Biochemist: The target is the mutator protein MutT from Acinetobacter.

Target sequence: MQSHLSPIIGVGIMLINAQGEVLLGQRIKADETTTWCFPGGKIDQGESFSQAAARELLEETALNIDPQRLNAFCLLNNTSAQRCNSTVGLTVEIQALEGQQIQVTEPHIFSHWKWFAFDQLPAVLFAETGAMLDLWMQKDLAEHWSVYHIKY

Starting minibinder: PKTRREEFNELVREMEEIVQSFLRAIAELEEDGDDDDDEDDDEAMERLYQQLQDAFDALIRVAEGRRRRR

Predicted structure:
């Protein structure tokens, strides 16, 4: 079967609560290894990265966030991928009341959402999620990640 | 002088423009390529993907050069 390598150009959203925890979802998509992953997805034509992030949050978690609150903190490119694989990481701090709005909206992709302290992250992370978390925590990344970031 | 945040936001906007130009080019290429199997369209698509990759890499290298003053 001939492989057509479409680019992946997407966003990943690091939601941080008042306790300093990050939201991850257990990704249970068929034929994939189960991993923990940020909310996120591909950018659509006509969207800024913040608009795409707000849309993906609404679609995946039911959380309605003004795009202006979402701040890009990193740009990632996976140079070892067989196709263009680029991700923008965005972050926002949310209030307890906002956290209560979070729901599983796509149960065939994400089984549930859970808050993790940064020193208790799950072992098996989606590749881009793991890279963004390592970057946020000022850890070294594997050489195949081409990155630019800003500290908040 | 610009803050680090302002420089980063400008970089993000430059990348948004590149991505949107690329997505428009993809959409136009798919509209012209009906249900015919056309290897010229596949080659054009591959060139667009490579151009996007090269643009990201170039922009990131420039931003890294500005940050790494030694």
């Amino acid at each position: 079967m001939q492989s057509h390598l479409s680019p992946i150009i997407g966003v990943g959203i690091m939601l941080i609560n008042a306790q300093g925890e990050v939201l991850l979802g257990q990704r249970i998509k068929a034929d994939e290894t189960t991993t923990w992953c940020f909310p996120g997805g591909k950018i659509d034509q006509g969207e800024s990265f913040s608009q795409a992030a707000a849309r993906e949050l609404l679609e995946e978690t039911a959380l309605n966030i003004d795009p202006q609150r979402l701040n890009a903190f990193c740009l990632l490119n996976n140079t070892s991928a067989q196709r263009c694989n680029s991700t923008v990481g965005l972050t926002v701090e949310i209030q307890a009341l906002e956290g209560q709005q979070i729901q599983v909206t796509e149960p065939h992709i994400f089984s549930h959402w859970k808050w993790f302290a940064f020193d208790q992250l799950p072992a098996v992370l989606f590749a881009e999620t793991g890279a963004m978390l390592d970057l946020w925590m000022q850890k070294d990344l594997a050489e195949h990640w081409s990155v630019y970031h800003i500290k908040y | 002088p610009k803050t680090r945040r302002e420089e980063f936001n400008e970089l993000v906007r430059e990348m948004e423009e590149i991505v949107q130009s690329f997505l428009r080019a993809i959409a136009e290429l798919e509209e012209d390529g009906d249900d015919d199997d056309d290897e010229d369209d596949d080659e054009a698509m591959e060139r667009l993907y490579q151009q996007l990759q090269d643009a990201f890499d170039a922009l990131i290298r420039v931003a890294e050069g500005r940050r790494r003053r030694r």

Structural biologist: Every structure and effect here is computed by a prediction model rather than measured.

Biochemist: What happens if binder Arg5 goes to Lys, Met15 to Leu and Leu23 to Asn?

Structural biologist: On the target, they originally touch Ala72, Ile150 and Tyr152; Phe49 and Leu75; and Gln45, respectively. The mutant is predicted to bind worse. Lys5 loses both hydrogen bonds and Leu15 leaves target Leu75, though the blame cannot be divided.

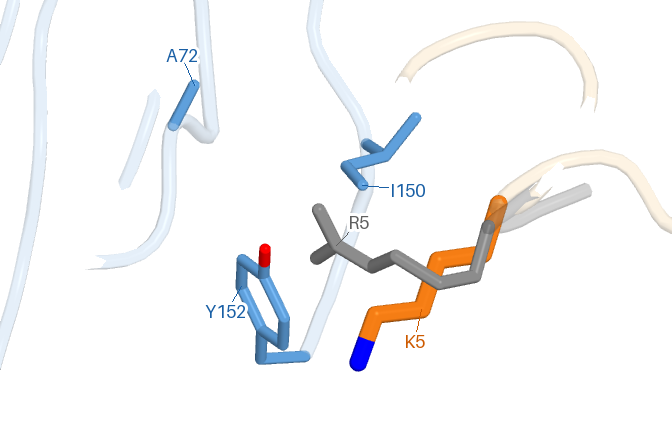
Binder Arg5 (gray) to Lys (orange), with target Ala72, Ile150 and Tyr152 (blue). Each close-up shows one of several predicted models, with close polar atoms joined by dashes; only those that persist from model to model count as bonds in the text.

Biochemist: Back on the starting design, Gln20 to Thr and Ala27 to Asn?

Structural biologist: Gln20 hydrogen-bonds to the target backbone at Asp44, Gly46 and Glu47; Ala27 grazes target Gln45. The pair is expected to hurt. Thr20 makes no lasting contact, probably being too short to reach that loop.

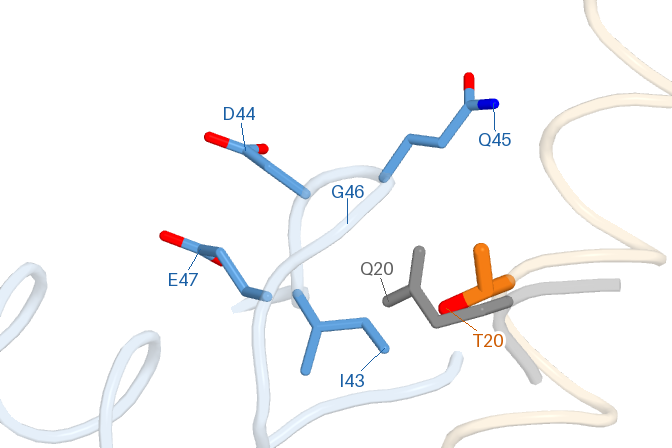
Gln20 to Thr, with target Asp44, Gly46 and Glu47.

Biochemist: Glu16 to Pro, Val19 to Ile and Arg67 to Lys?

Structural biologist: Glu16 and Arg67 bond to the backbones of target Phe49 and His149, respectively; Val19 meets target Ile9 and Ile43. This is predicted to be very harmful, leaving no reliable binding arrangement. Proline may distort the first helix.

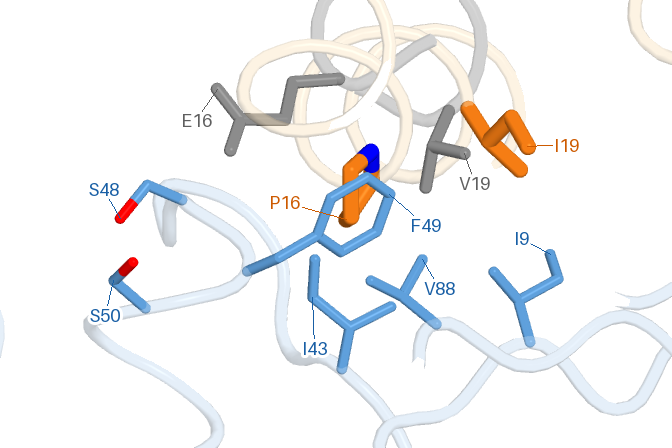
Glu16 to Pro and Val19 to Ile, overlaid on the earlier pose, with target Ile9, Ile43 and Phe49.

Biochemist: Gln53 to Arg, Ala58 to Gln and Arg67 to Ala?

Structural biologist: Gln53 bonds to target Asn77 and Arg67 to target His149; Ala58 has no regular partner. The substitutions are predicted to be harmless. Both bonds disappear, suggesting they are dispensable.

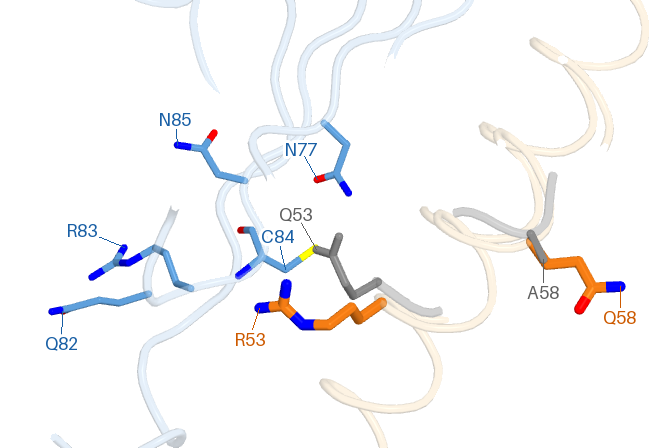
Gln53 to Arg and Ala58 to Gln, with target Asn77 and Cys84.

Biochemist: What about Leu23 to Ile, Glu64 to Asp and Arg67 to Tyr?

Structural biologist: Leu23 rests against target Gln45, the others against target Tyr148. Predicted binding hardly changes. Ile23 keeps its contact, while the second helix's end loosens, apparently at little cost.

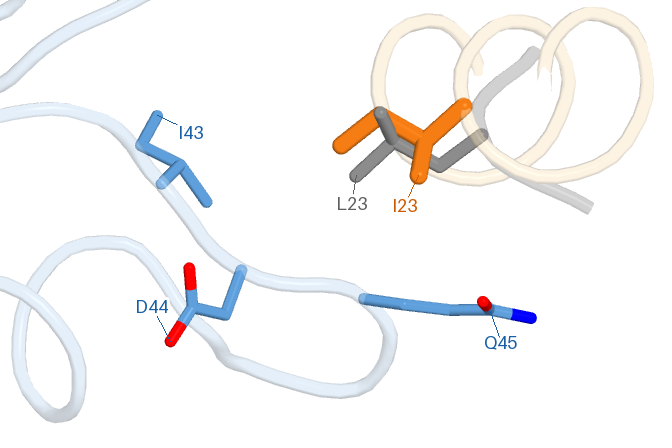
Leu23 to Ile, with target Ile43 and Gln45.

Biochemist: Glu16 to Leu with Ala63 to Pro?

Structural biologist: Glu16 lies against target Ser48 and Phe49, Ala63 against target Tyr148. A far weaker binder is expected, and its placement is uncertain. Leucine cannot make glutamate's hydrogen bond, and proline may disturb the second helix.

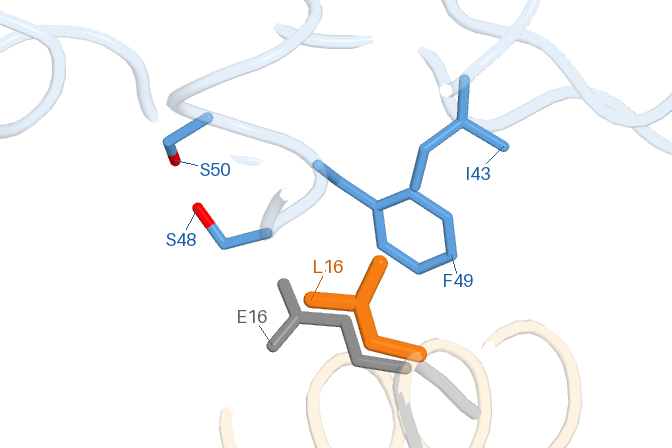
Glu16 to Leu, overlaid on the earlier pose, with target Ser48 and Phe49.

Biochemist: Asp57 to Lys and Glu64 to Met?

Structural biologist: Asp57 bonds to target Asn77, and Glu64 touches target Tyr148. The pair is expected to be neutral. Both contacts fade, as does binder Gln53's bond to target Asn77; water may satisfy these polar groups equally well.

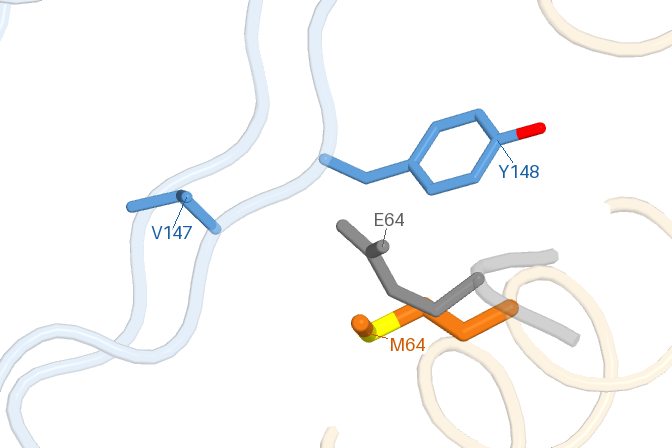
Glu64 to Met, with target Val147 and Tyr148.

Biochemist: Arg4 to Lys, Asp57 to Glu and Ala63 to Leu?

Structural biologist: Arg4 skims target residues 148 to 150, Asp57 bonds to target Asn77, and Ala63 meets target Tyr148. Binding is predicted to stay similar. Glu57 adds a bond to target Ser146 while binder Arg5 loses two, perhaps an even trade.

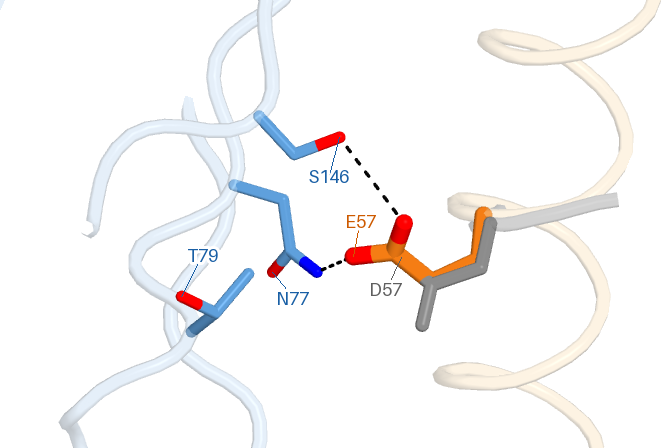
Asp57 to Glu, with target Asn77 and Ser146.

Biochemist: And Val19 to Trp, Gln20 to Leu and Glu64 to Val?

Structural biologist: Val19 contacts target Ile9 and Ile43, Gln20 grips the adjoining loop, and Glu64 meets target Tyr148. This is expected to hurt badly, and no dependable complex emerges. Tryptophan may crowd the site, while leucine forfeits glutamine's bonds.

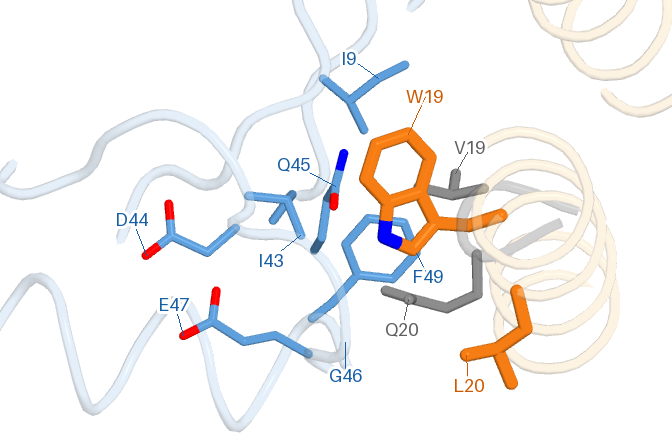
Val19 to Trp and Gln20 to Leu, with target Ile9, Ile43 and Gly46.

Biochemist: Phe8 to Ile and Val12 to Ile?

Structural biologist: Phe8 spans target residues 72 to 75 and 148 to 150; Val12 touches target Phe49 and Ala72. This mutant is expected to be a much stronger binder and becomes the current lead. The binder shifts: Ile8 meets target Ile150 and Tyr152, Ile12 keeps target Phe49, and binder Arg4 bonds to target Lys151's backbone. Binder Val19 and Leu23 also gain hydrophobic contacts. Removing the bulky ring may let the helix settle better, but neither substitution is tested alone.

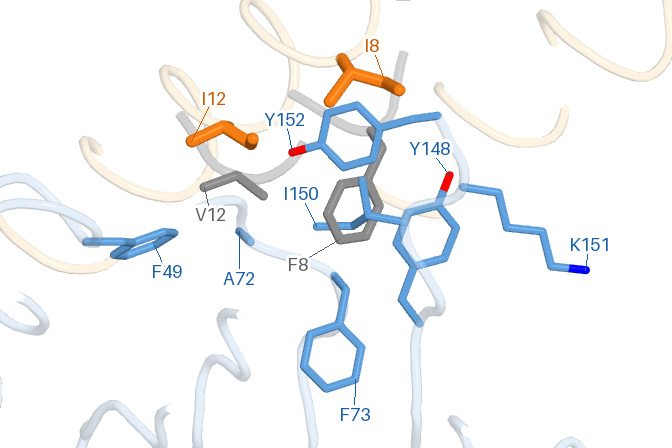
Phe8 to Ile and Val12 to Ile, with target Phe49, Ile150 and Tyr152.

Biochemist: From that lead, Arg4 to Glu, Asp38 to Phe and Phe56 to Met?

Structural biologist: Arg4 holds target Lys151, Phe56 covers target Leu75, and Asp38 has no regular partner. The combination is predicted to be harmful. Met56 keeps its contact and Phe38 reaches target His4, but Glu4 cannot donate arginine's hydrogen bond, a plausible cost.

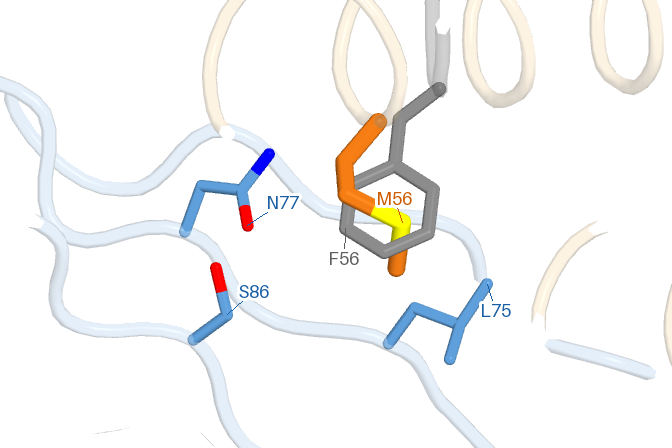
Phe56 to Met, with target Leu75, Asn77 and Ser86.

Biochemist: Glu16 to Met and Arg24 to Thr?

Structural biologist: Glu16 bonds to target Phe49's backbone, whereas Arg24 only brushes target Gln45. The mutant is predicted to bind far worse, without a trustworthy pose. All three mutants replacing Glu16 fare this way, suggesting that its carboxylate anchors the binder, although each carries other substitutions.

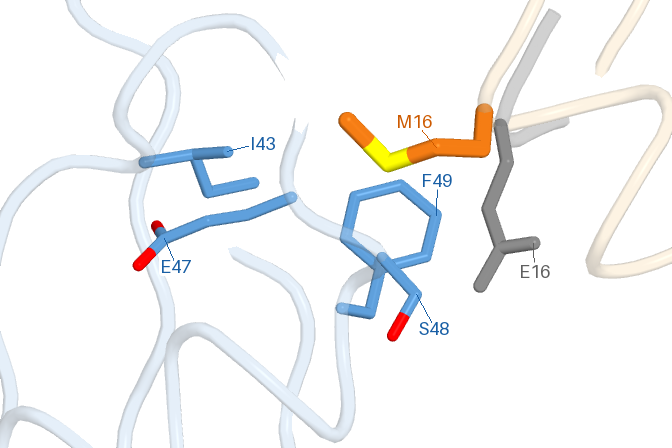
Glu16 to Met, with target Ser48 and Phe49.

Biochemist: How about Leu11 to Trp and Phe22 to Trp?

Structural biologist: Leu11 sits against target Tyr148, Phe22 against target Pro7 and Ile9. A weaker binder is expected. Trp22 adds target Cys84, but Trp11 scarcely reaches its partner and binder Val19 leaves target Ile43. The larger rings may fit poorly.

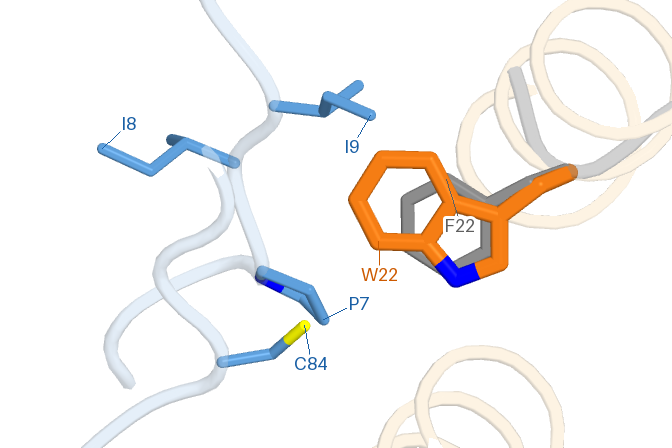
Phe22 to Trp, with target Pro7, Ile9 and Cys84.

Biochemist: Arg24 to Trp, Tyr49 to Trp and Ile60 to Thr?

Structural biologist: Arg24 grazes target Gln45, Tyr49 contacts target Pro7 and Cys84, and Ile60 meets target Tyr148. These are predicted to be harmless. Trp49 retains target Cys84 and Thr60 target Tyr148, perhaps preserving enough packing.

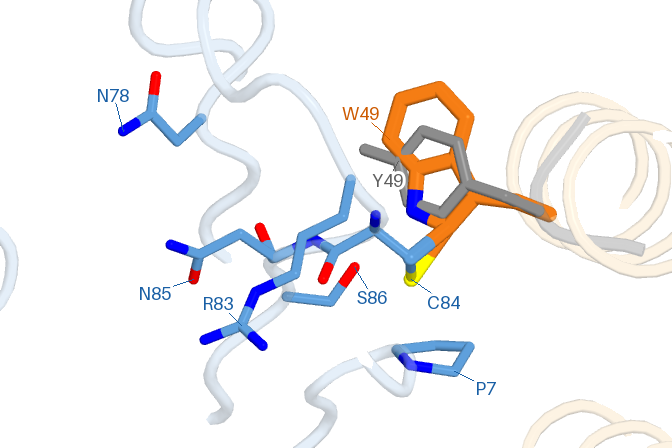
Tyr49 to Trp, with target Pro7 and Cys84.

Biochemist: Met15 to Leu, Phe22 to Tyr and Asp42 to Glu?

Structural biologist: Met15 touches target Phe49 and Leu75, Phe22 covers target Pro7 and Ile9, and Asp42 skims target His4. The set is expected to hurt. Leu15 keeps both partners and Glu42 bonds to target His4, but Tyr22 disengages, possibly because its hydroxyl suits that nonpolar patch poorly.

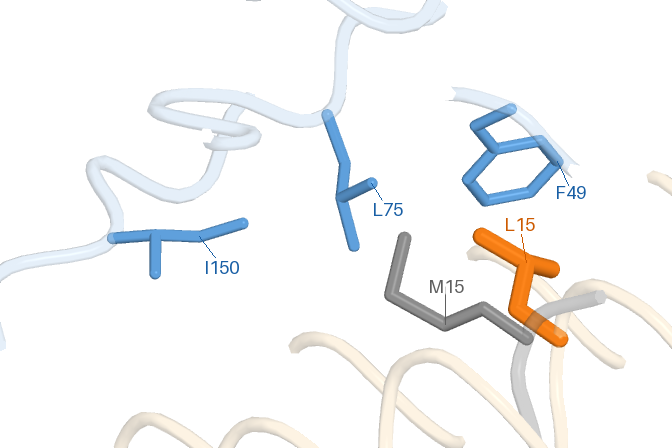
Met15 to Leu, with target Phe49 and Leu75.

Biochemist: Asp38 to Glu and Asp54 to Ala?

Structural biologist: Neither aspartate consistently touches the target. Little change in binding is predicted, probably because their replacements also stay clear.

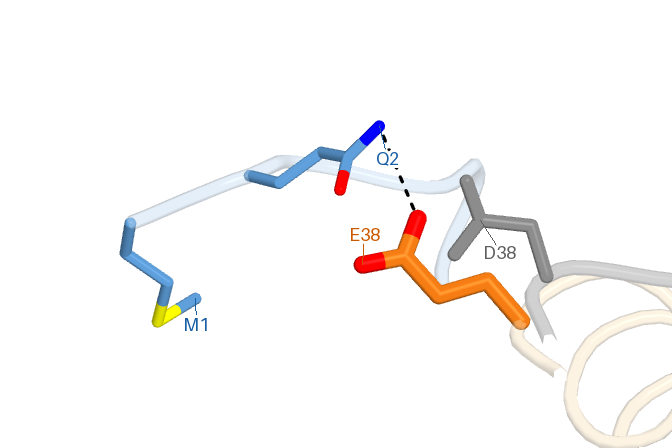
Asp38 to Glu, with target Met1 and Gln2.

Biochemist: Gln20 to Thr with Tyr49 to Leu?

Structural biologist: Gln20 bonds to the target loop around Gly46; Tyr49 meets target Pro7 and Cys84. Worse binding is predicted. Leu49 preserves both contacts while Thr20 again releases the loop, making it the likelier cause.

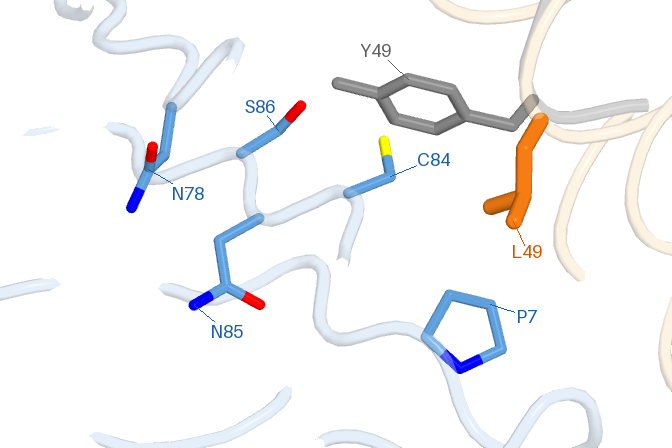
Tyr49 to Leu, with target Pro7 and Cys84.

Biochemist: Asp42 to Glu, Glu46 to Met and Gln53 to Leu?

Structural biologist: Asp42 brushes target His4, Glu46 lacks a regular partner, and Gln53 bonds to target Asn77 and Ser86. Together these are expected to help, and the mutant becomes the current lead. Met46 reaches target Cys84, Leu53 lies against target Asn77, and Glu42 stays peripheral. Added nonpolar packing may outweigh the lost bonds.

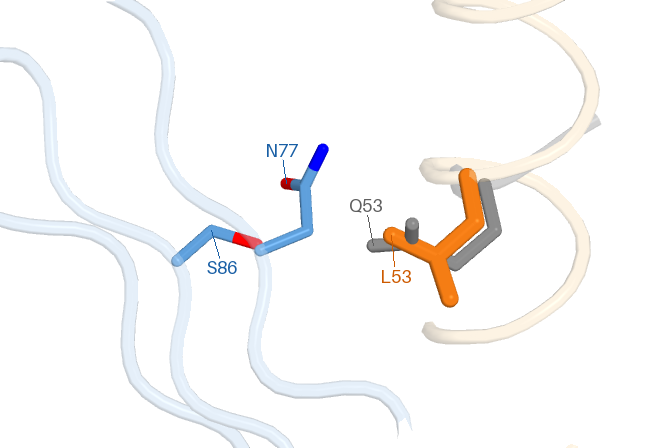
Gln53 to Leu, with target Asn77 and Ser86.

Biochemist: On that background, Asn9 to Asp and Met45 to Ile?

Structural biologist: Asn9 makes no lasting contact, and Met45 touches target Pro7. The pair is predicted to be harmless, and the current lead stands. Ile45 adds target Leu5, perhaps offset by packing lost elsewhere.

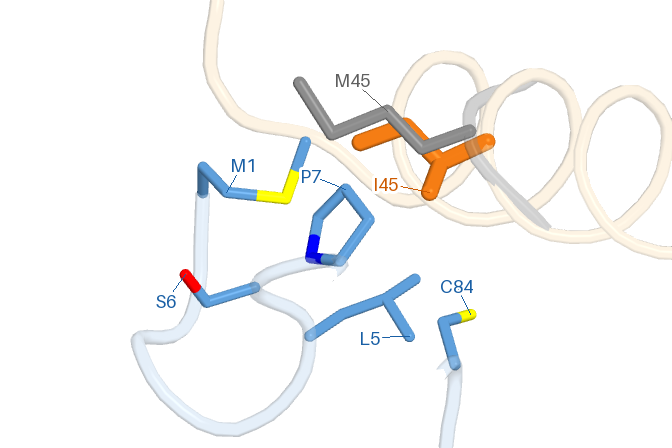
Met45 to Ile, with target Leu5 and Pro7.

Biochemist: Which design comes out best overall?

Structural biologist: The one carrying Phe8 to Ile, Val12 to Ile, Asp42 to Glu, Glu46 to Met and Gln53 to Leu. It is predicted to bind far better than the start, with a confidently modelled interface.

Final sequence: PKTRREEINELIREMEEIVQSFLRAIAELEEDGDDDDDEDDEEAMMRLYQQLLDAFDALIRVAEGRRRRR

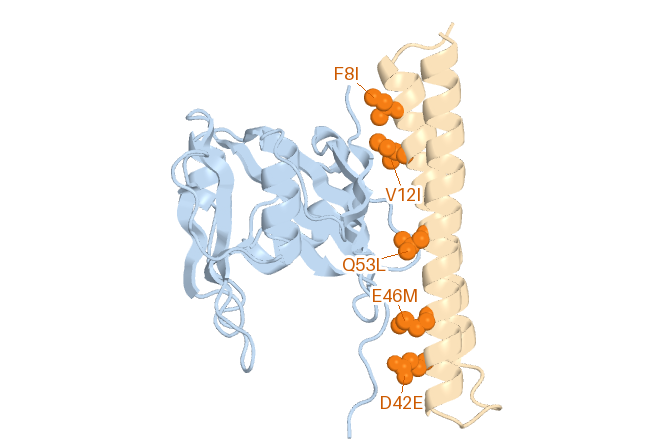
The final complex, with the target pale blue, the binder pale orange and substituted side chains as orange spheres.

Biochemist: What does this target want from a binder?

Structural biologist: The predictions favor a first helix with two polar anchors on the target's backbone: Glu16 bonding to target Phe49, and Gln20 to target Asp44, Gly46 and Glu47. Binder Arg4 adds a bond at target Lys151. Alongside them, aliphatic side chains at binder positions 8, 11, 12, 15, 19 and 23, plus Phe22, cover a surface running from target Tyr152 past Phe49 to Pro7.

On the second helix, they favor nonpolar Met46 and Leu53 against target Cys84 and Asn77, while binder positions 57, 64 and 67 tolerate variety. They argue against replacing Glu16 or Gln20, putting proline in the helices, or enlarging binder positions 11, 19 and 22 to tryptophan, though each warning rests on substitutions made in combination.